Nanobody mutations at the surface of a STAS domain

An arginine on a loop near the target's N-terminus stands out in a site otherwise rich in acidic and hydrophobic side chains. The target is a STAS domain-containing protein from Alphaproteobacteria, possibly one domain of it, and the binder is a nanobody. Every structure and outcome here is a computer prediction, and none has been measured.

Target sequence: MVSVRKEAIVTIEGTLGVKDSKDIGQRLYEALDKHECVTIDVHEQAECSIGIVQIIISAQRTARHLGRELRLADTPSPAFKTILIRAGLLSPDGGARTEEEQFWVSSAAELDRELDGVTS

Starting nanobody: QVQLQESGGGLVQAGGSLRLSCAASGNTFSISAVGWYRQAPGKERELVASIISRDRTYYADSVKGRFTISRDNAKNTVYLQMNSLKPEDTAVYYCAAAKVYSLGSGGLPEEDVDYWGQGTQVTVSS

Predicted starting complex, target first:
């Protein structure tokens, strides 16, 4: 393989069941294999689905293994933030002090600009 | 797998309107882009409109101002509202979906399409 594209968006929306984790994980792997940077756009219904956190953590491991960048499109909703705190991915007060914690509360705010410049 | 089913095609007089629907079923939760292609007899298939993340849209120049793409996430359905139809809009219209959207690719390039519908005929008479 001699070419890697620059950036991709993978959208995850709707309510996910337990069986959907494999399909989404495979899709994220394929995107990370072919792109330097992947942004996951997790919509509100999917944020509270069973397995969403493990899917994203597995994608982080894939990104590190392949030398890729992984980002989230938006900051977490209040409900998702509660899930992240309970999973130990954010501090108990909801703060993000470590680099690992900052991943979950960062956003790709510039993505709207990139989309406007690309799709117009 | 994802299945795409188009509906709403038909025969209409020039100047009229039609609304196409593309209903998605199956593992739709990770579709990142949806679009409409059309193919007139003897011509290559061309992208008409697409909708991607954050509801960003693309339109071919030939349909700008006349066609509007939109979606209803609750129904897993994408719509193409076609107004001010012309005889040259006559074609088979195909719904297309991609699992991953590559930035910098323009609308929805045909090589990125993972799923195609069977197509619906739109005929615009003068």
């Amino acid at each position: 393989m001699v070419s890697v594209r620059k950036e991709a968006i993978v959208t995850i929306e709707g309510t996910l069941g337990v069986k959907d984790s494999k399909d989404i994980g495979q899709r994220l792997y394929e995107a990370l294999d072919k792109h330097e940077c992947v942004t996951i756009d997790v919509h509100e219904q999917a944020e509270c689905s069973i397995g969403i956190v493990q899917i994203i953590i597995s994608a982080q491991r894939t990104a590190r293994h392949l030398g890729r960048e992984l980002r989230l499109a938006d900051t977490p909703s209040p409900a998702f933030k509660t899930i992240l705190i309970r999973a130990g991915l954010l501090s108990p007060d909801g703060g993000a002090r470590t680099e690992e914690e900052q991943f979950w509360v960062s956003s790709a705010a510039e993505l709207d600009r990139e989309l406007d410049g690309v799709t117009s | 797998q994802v299945q795409l089913q188009e509906s709403g095609g038909g025969l209409v007089q020039a100047g009229g309107s039609l609304r196409l629907s593309c209903a998605a079923s199956g593992n739709t939760f990770s579709i990142s882009a949806v679009g409409w292609y059309r193919q007139a007899p003897g011509k290559e298939r061309e992208l008409v409109a697409s909708i991607i993340s954050r509801d960003r849209t693309y339109y071919a120049d030939s349909v700008k101002g006349r066609f509007t793409i939109s979606r209803d996430n609750a129904k897993n359905t994408v719509y193409l509202q076609m107004n001010s139809l012309k005889p040259e809009d006559t074609a088979v219209y195909y719904c297309a979906a991609a699992k991953v959207y590559s930035l910098g690719s323009g609308g929805l390039p045909e090589e990125d399409v993972d799923y195609w519908g069977q197509g619906t005929q739109v005929t615009v008479s003068s």

Numbering is sequential along each chain, with no antibody scheme applied. The arginine is the target's Arg5, which faces the nanobody's CDR3. CDR1 lies near the target's Ile24 and Arg27, and CDR2 near its Asp41 and Leu115. Each variant is built from and compared with the reference, meaning the best design so far.

Variant 1. With F29S, K99R and S102F, the nanobody is predicted to be a much weaker binder. In the reference, Phe29 rests against the target's Leu16, Asp20 and Ile24, Lys99 sits near the like-charged target Arg27, and Ser102 hydrogen-bonds to target Arg5 and His35. The variant yields no reliable complex, so its contacts are unknown, and no single mutation can be blamed.

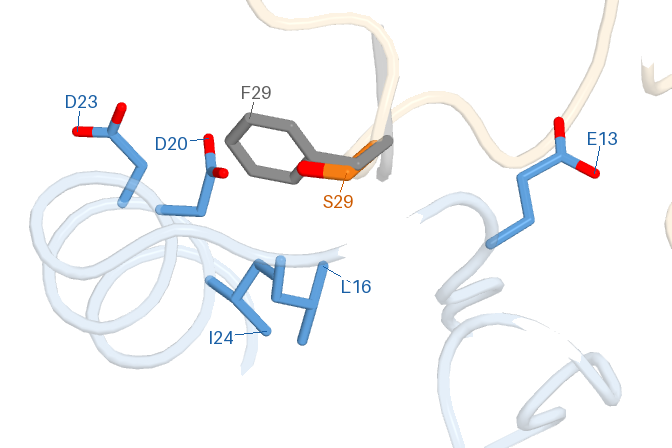
F29S near target Glu13, Leu16, Asp20 and Ile24, with the old side chain gray, the new one orange and target residues blue. Each close-up shows one of several predicted models, with close polar atoms joined by dashes; only those that persist from model to model count as bonds in the text.

Variant 2. Once S102G is made, the predicted interaction is severely undermined, and the nanobody cannot be placed with confidence. Glycine lacks the hydroxyl that bonds to the target's Arg5 and His35. Losing that polar anchor is a likely cause, though glycine may also loosen CDR3.

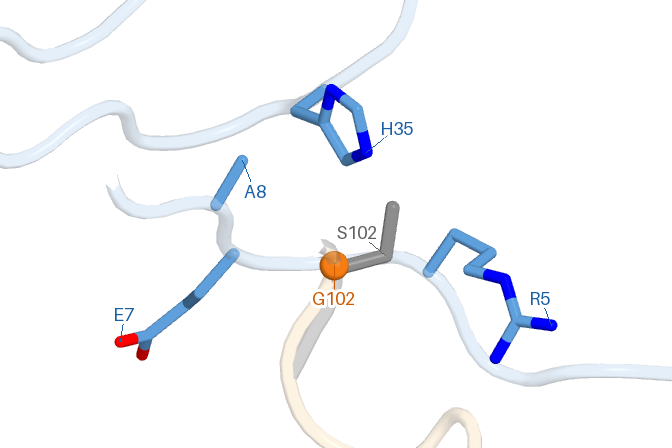
S102G with target Arg5, Glu7, Ala8 and His35.

Variant 3. I31V makes modelled binding essentially no different, and the reference stays. This CDR1 isoleucine only grazes the target's Thr11, and valine grazes Thr11 and Arg27. Nearby, the nanobody's Phe29 trades its backbone hydrogen bond with target Glu13 for one with Arg27. A peripheral side chain can apparently spare a carbon.

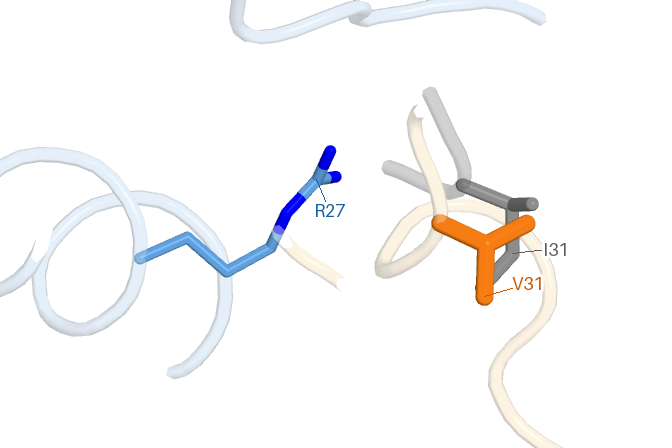
I31V with target Arg27.

Variant 4. It would seem that S53G leaves predicted affinity far lower. Ser53, in CDR2, touches the target's Ile9 and hydrogen-bonds to its Asp41, while the glycine variant has no trustworthy binding geometry. The hydroxyl probably helps fix CDR2 against the target's strands.

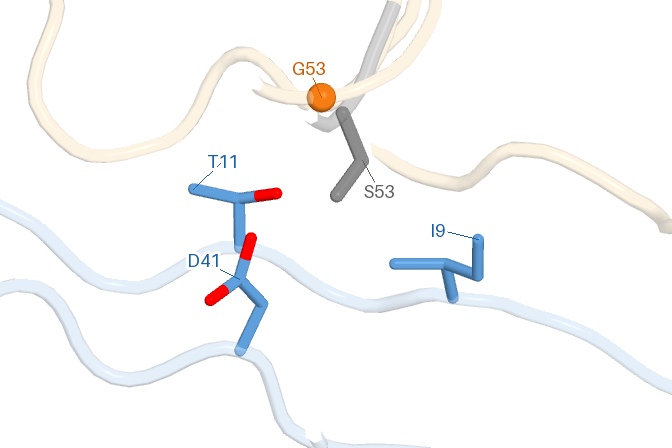
S53G with target Ile9, Thr11 and Asp41.

Variant 5. Carrying Y101W, the nanobody is expected to bind much more weakly, and no dependable complex emerges. Tyr101, in CDR3, pairs its backbone with that of the target's Ile9. Tryptophan could make the same bond, so the contacts do not explain the loss. Its larger ring may simply not fit.

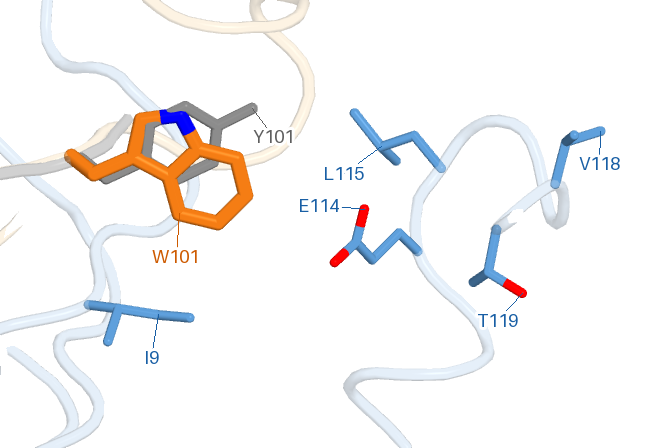
Y101W with target Ile9, Glu114, Leu115 and Val118.

Variant 6. Once I31L, S32I and G106R are made, the modelled interaction is badly undermined, leaving the nanobody's placement uncertain. Ile31 and Gly106 only skim the target, but Ser32 in CDR1 hydrogen-bonds to the backbone of target Thr11. An isoleucine side chain cannot do that, which makes S32I a suspect, although it is not tested alone.

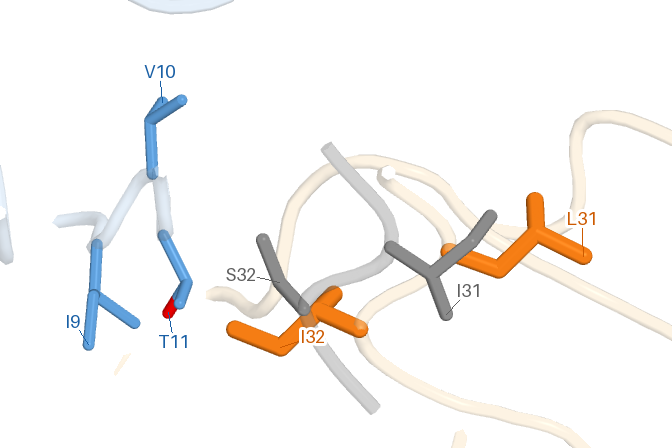
S32I and I31L with target Ile9, Val10 and Thr11.

Variant 7. S102Y makes predicted binding far weaker, with no credible arrangement of the chains. Tyrosine keeps a hydroxyl but carries it at the end of a bulky ring. It is probably too long to meet the target's Arg5 and His35 as serine does.

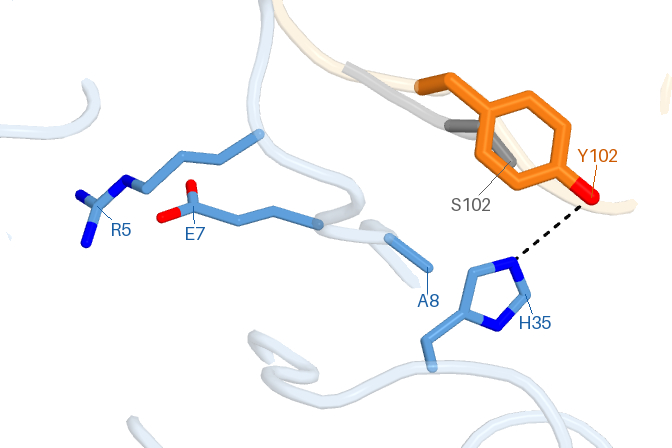
S102Y with target Arg5, Glu7, Ala8 and His35.

Variant 8. Together, S32N, Y58Q and K99Q appear to leave computed affinity far lower. They alter the serine bonded to the target's Thr11, a CDR2 tyrosine that brushes its Thr119 and Ser120, and the lysine beside its Arg27. Removing a like charge might be expected to help, but with no reliable complex and other mutations present, that effect cannot be read.

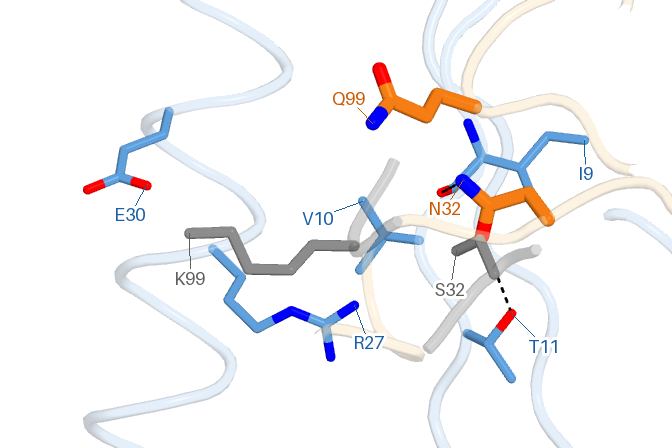
S32N and K99Q with target Val10, Thr11, Arg27 and Glu30.

Variant 9. With L103V, the nanobody is a stronger predicted binder, and this becomes the reference. Valine keeps this CDR3 position's backbone bond to the target's Glu7 and its contact with Glu7 and Ile9, but gives up leucine's reach to Glu114 and Leu115. The nanobody's Ser53 also gains a hydrogen bond to target Thr11. Beta-branched residues favor an extended backbone, so valine may suit the strand pairing better.

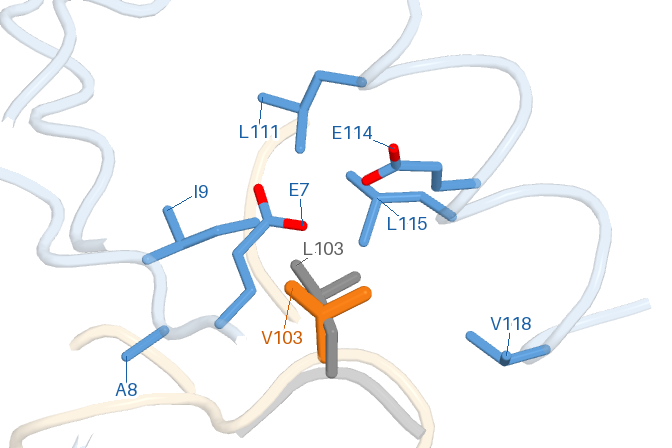
L103V with target Glu7, Ile9, Glu114 and Leu115.

Variant 10. Once R54Y, Y101W and V103R are made, the computed interaction is greatly undermined, and no convincing complex forms. The reference's Arg54, in CDR2, makes salt bridges to the target's Asp41, Asp74 and Asp112, which tyrosine cannot replace. However, Y101W is already damaging alone, so this says little about the other mutations.

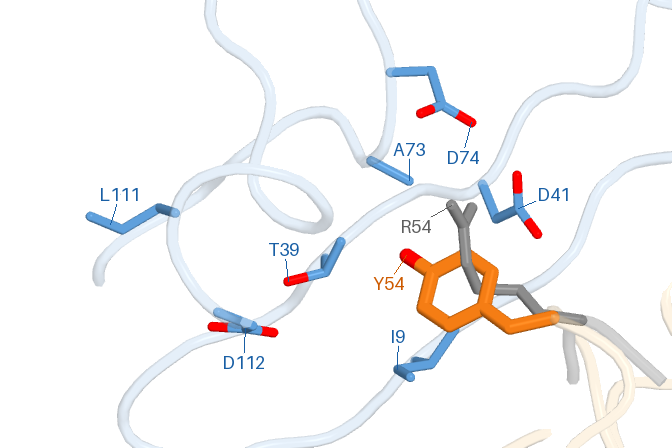
R54Y with target Asp41, Asp74, Leu111 and Asp112.

Variant 11. F29Y, T57A and V100I make predicted binding stronger, and all are carried into the new reference. Tyr29 keeps phenylalanine's contacts and adds a hydrogen bond to the target's Asp23. Ile100 retains valine's contact with target Val10 and Ala31 and extends to Arg27 and Glu30. Ala57, like threonine before it, hardly meets target Thr119. The added hydroxyl and the fuller packing are both plausible contributors, but neither is isolated.

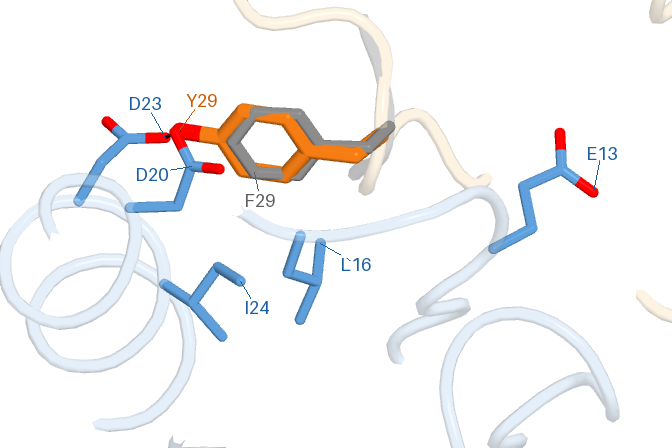
F29Y with target Leu16, Asp20, Asp23 and Ile24.

Variant 12. It would seem that S102G, V103Y and D112H leave modelled affinity far lower, with the binding geometry unresolved. The nanobody's Ser102 and Asp112 both engage the target's Arg5, and this variant removes the hydroxyl and the negative charge while enlarging the neighboring valine. S102G alone is very costly in the starting design and could account for the result.

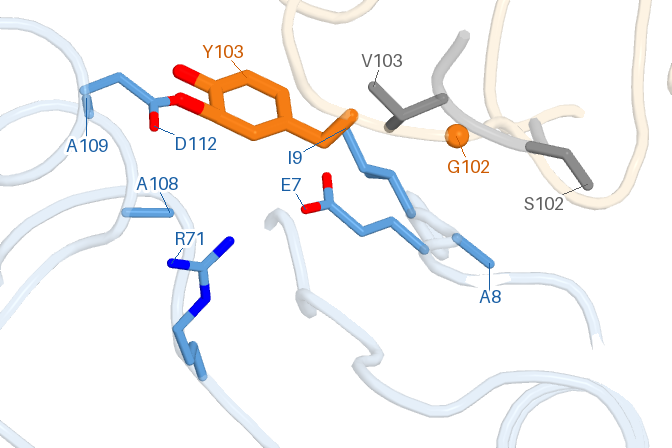
V103Y and S102G with target Glu7, Ala8 and Ile9.

Variant 13. With S30T, R54Q and I100V, the nanobody is predicted to be a far weaker binder. Gln54 still touches the target's Asp41 and Leu111, but arginine's salt bridges are gone. Val100 loses target Glu30, while Thr30 meets target Ile24, where serine only skimmed Thr11 and Ile12. The lost charge is the likeliest cause, though the mutations are not separated.

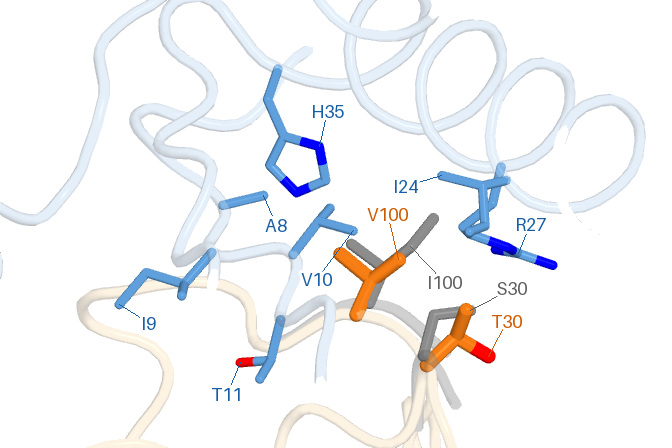
I100V and S30T with target Val10, Thr11, Ile24 and Arg27.

Variant 14. Once R54K is made, the predicted interaction is undermined. Lysine keeps the charge, yet loses the salt bridges to the target's Asp41, Asp74 and Asp112, along with the packing against Leu111 and Leu115. Neighboring CDR2 contacts slip too. Charge alone seems insufficient: arginine's longer side chain and broad guanidinium group can span carboxylates that lysine misses.

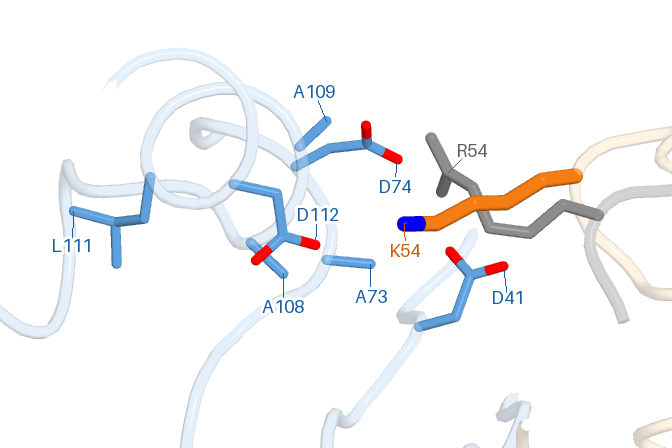
R54K with target Asp41, Asp74, Leu111 and Asp112.

Variant 15. S102V makes computed binding much weaker. Valine only brushes the target's Glu7, Ala8 and His35 and cannot reproduce serine's hydrogen bonds. In CDR2, Arg54 also loses its salt bridge to target Asp112. A compact side chain is apparently not enough at position 102 without polarity.

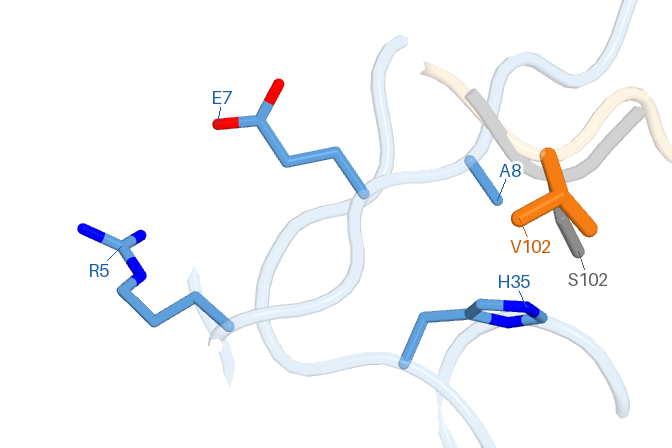
S102V with target Arg5, Glu7, Ala8 and His35.

Variant 16. S30F appears to leave predicted affinity lower. Where serine makes only glancing contact, phenylalanine lies against the target's Asp23 and Ile24. Meanwhile, the nanobody's Tyr29 loses its hydrogen bond and packing with Asp23. The new ring seems to compete with its neighbor, so added contact can come at a net cost.

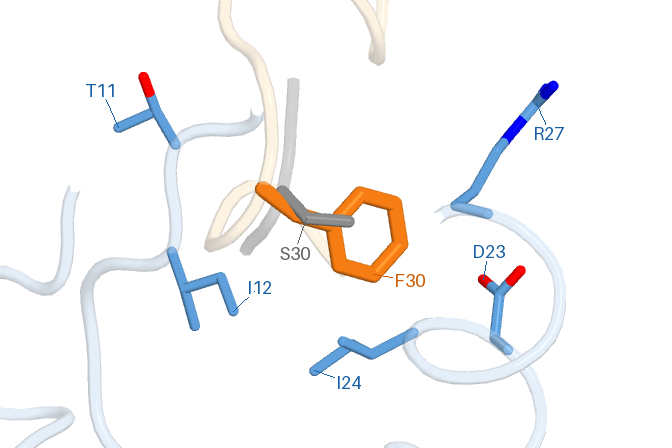
S30F with target Asp23, Ile24 and Arg27.

Variant 17. Carrying S102D, the nanobody is a stronger binder in the prediction and becomes the reference. Aspartate exchanges serine's hydrogen bonds to the target's Arg5 and His35 for a salt bridge with Arg5. The nanobody's Tyr101 also settles against target Ile9, and its Ile52 shifts from target Thr119 to Leu115. Taken with the glycine, tyrosine and valine results, this suggests that position 102 needs a short polar group able to engage Arg5, ideally with opposite charge.

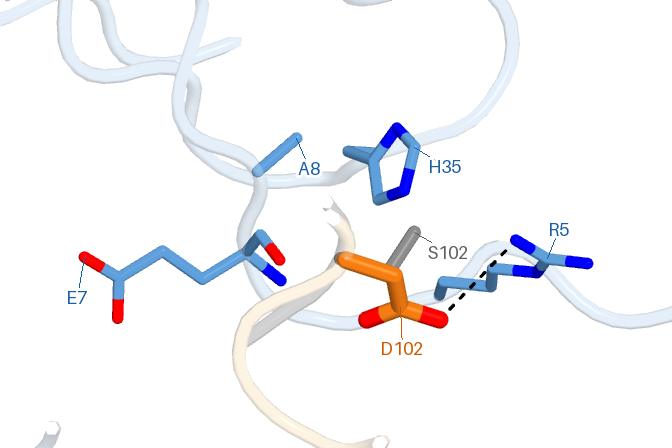
S102D with target Arg5, Glu7, Ala8 and His35.

Variant 18. Once I52L, A57Q and Y101V are made, the modelled interaction is sharply undermined, and the complex is no longer reliably predicted. In the reference, Ile52 rests on the target's Leu115, Ala57 pairs its backbone with target Ser120, and Tyr101 both bonds to and lies against target Ile9. Any of these could be disturbed, and the cause remains open.

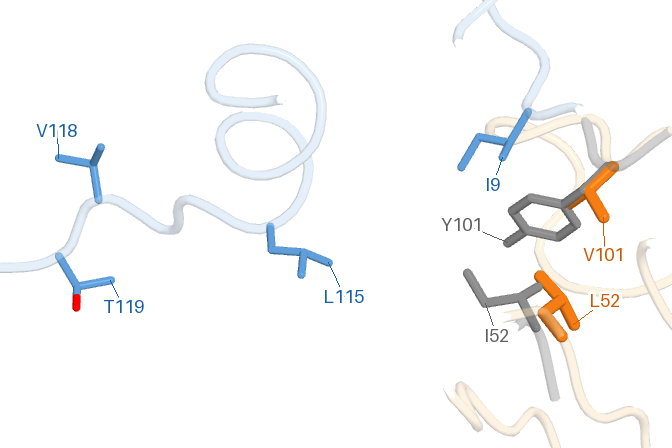
Y101V and I52L with target Ile9, Leu115, Val118 and Thr119.

The best design overall is variant 17, which carries F29Y, T57A, V100I, S102D and L103V. It is predicted to bind far better than the starting nanobody, and its interface is modelled with confidence.

Final nanobody: QVQLQESGGGLVQAGGSLRLSCAASGNTYSISAVGWYRQAPGKERELVASIISRDRAYYADSVKGRFTISRDNAKNTVYLQMNSLKPEDTAVYYCAAAKIYDVGSGGLPEEDVDYWGQGTQVTVSS

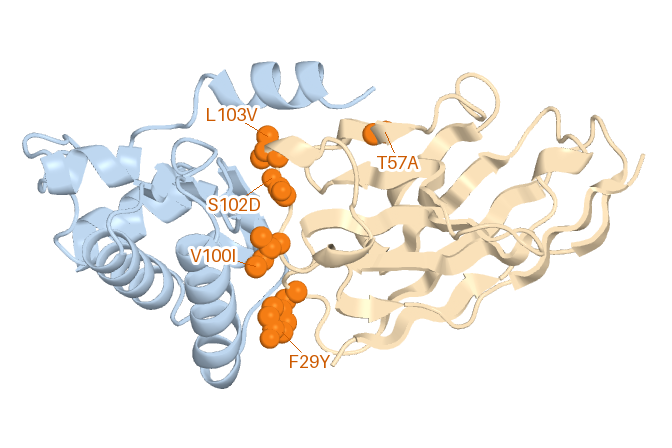
The whole final complex, with the target pale blue, the nanobody pale orange and side chains that differ from the start as orange spheres.

The predictions favor a binder whose CDR3 pairs backbone to backbone with the target's Glu7 and Ile9, using tyrosine at position 101 and compact valine at 103. Between them, aspartate at 102 joins the nanobody's Asp112 in engaging target Arg5. In CDR2, they favor arginine at 54 for the target's Asp41, Asp74 and Asp112, with serine at 53 bonding to target Thr11 and Asp41. Tyr29 against the target's Asp23 and Ile24, and Ile100 against its Val10 and Ala31, also appear suitable, though their support comes from a combined variant.

The predictions argue against glycine at 53, glycine, valine or tyrosine at 102, tryptophan at 101, lysine at 54 and phenylalanine at 30. Across this site, they favor well-placed polar partners and close fit over added bulk.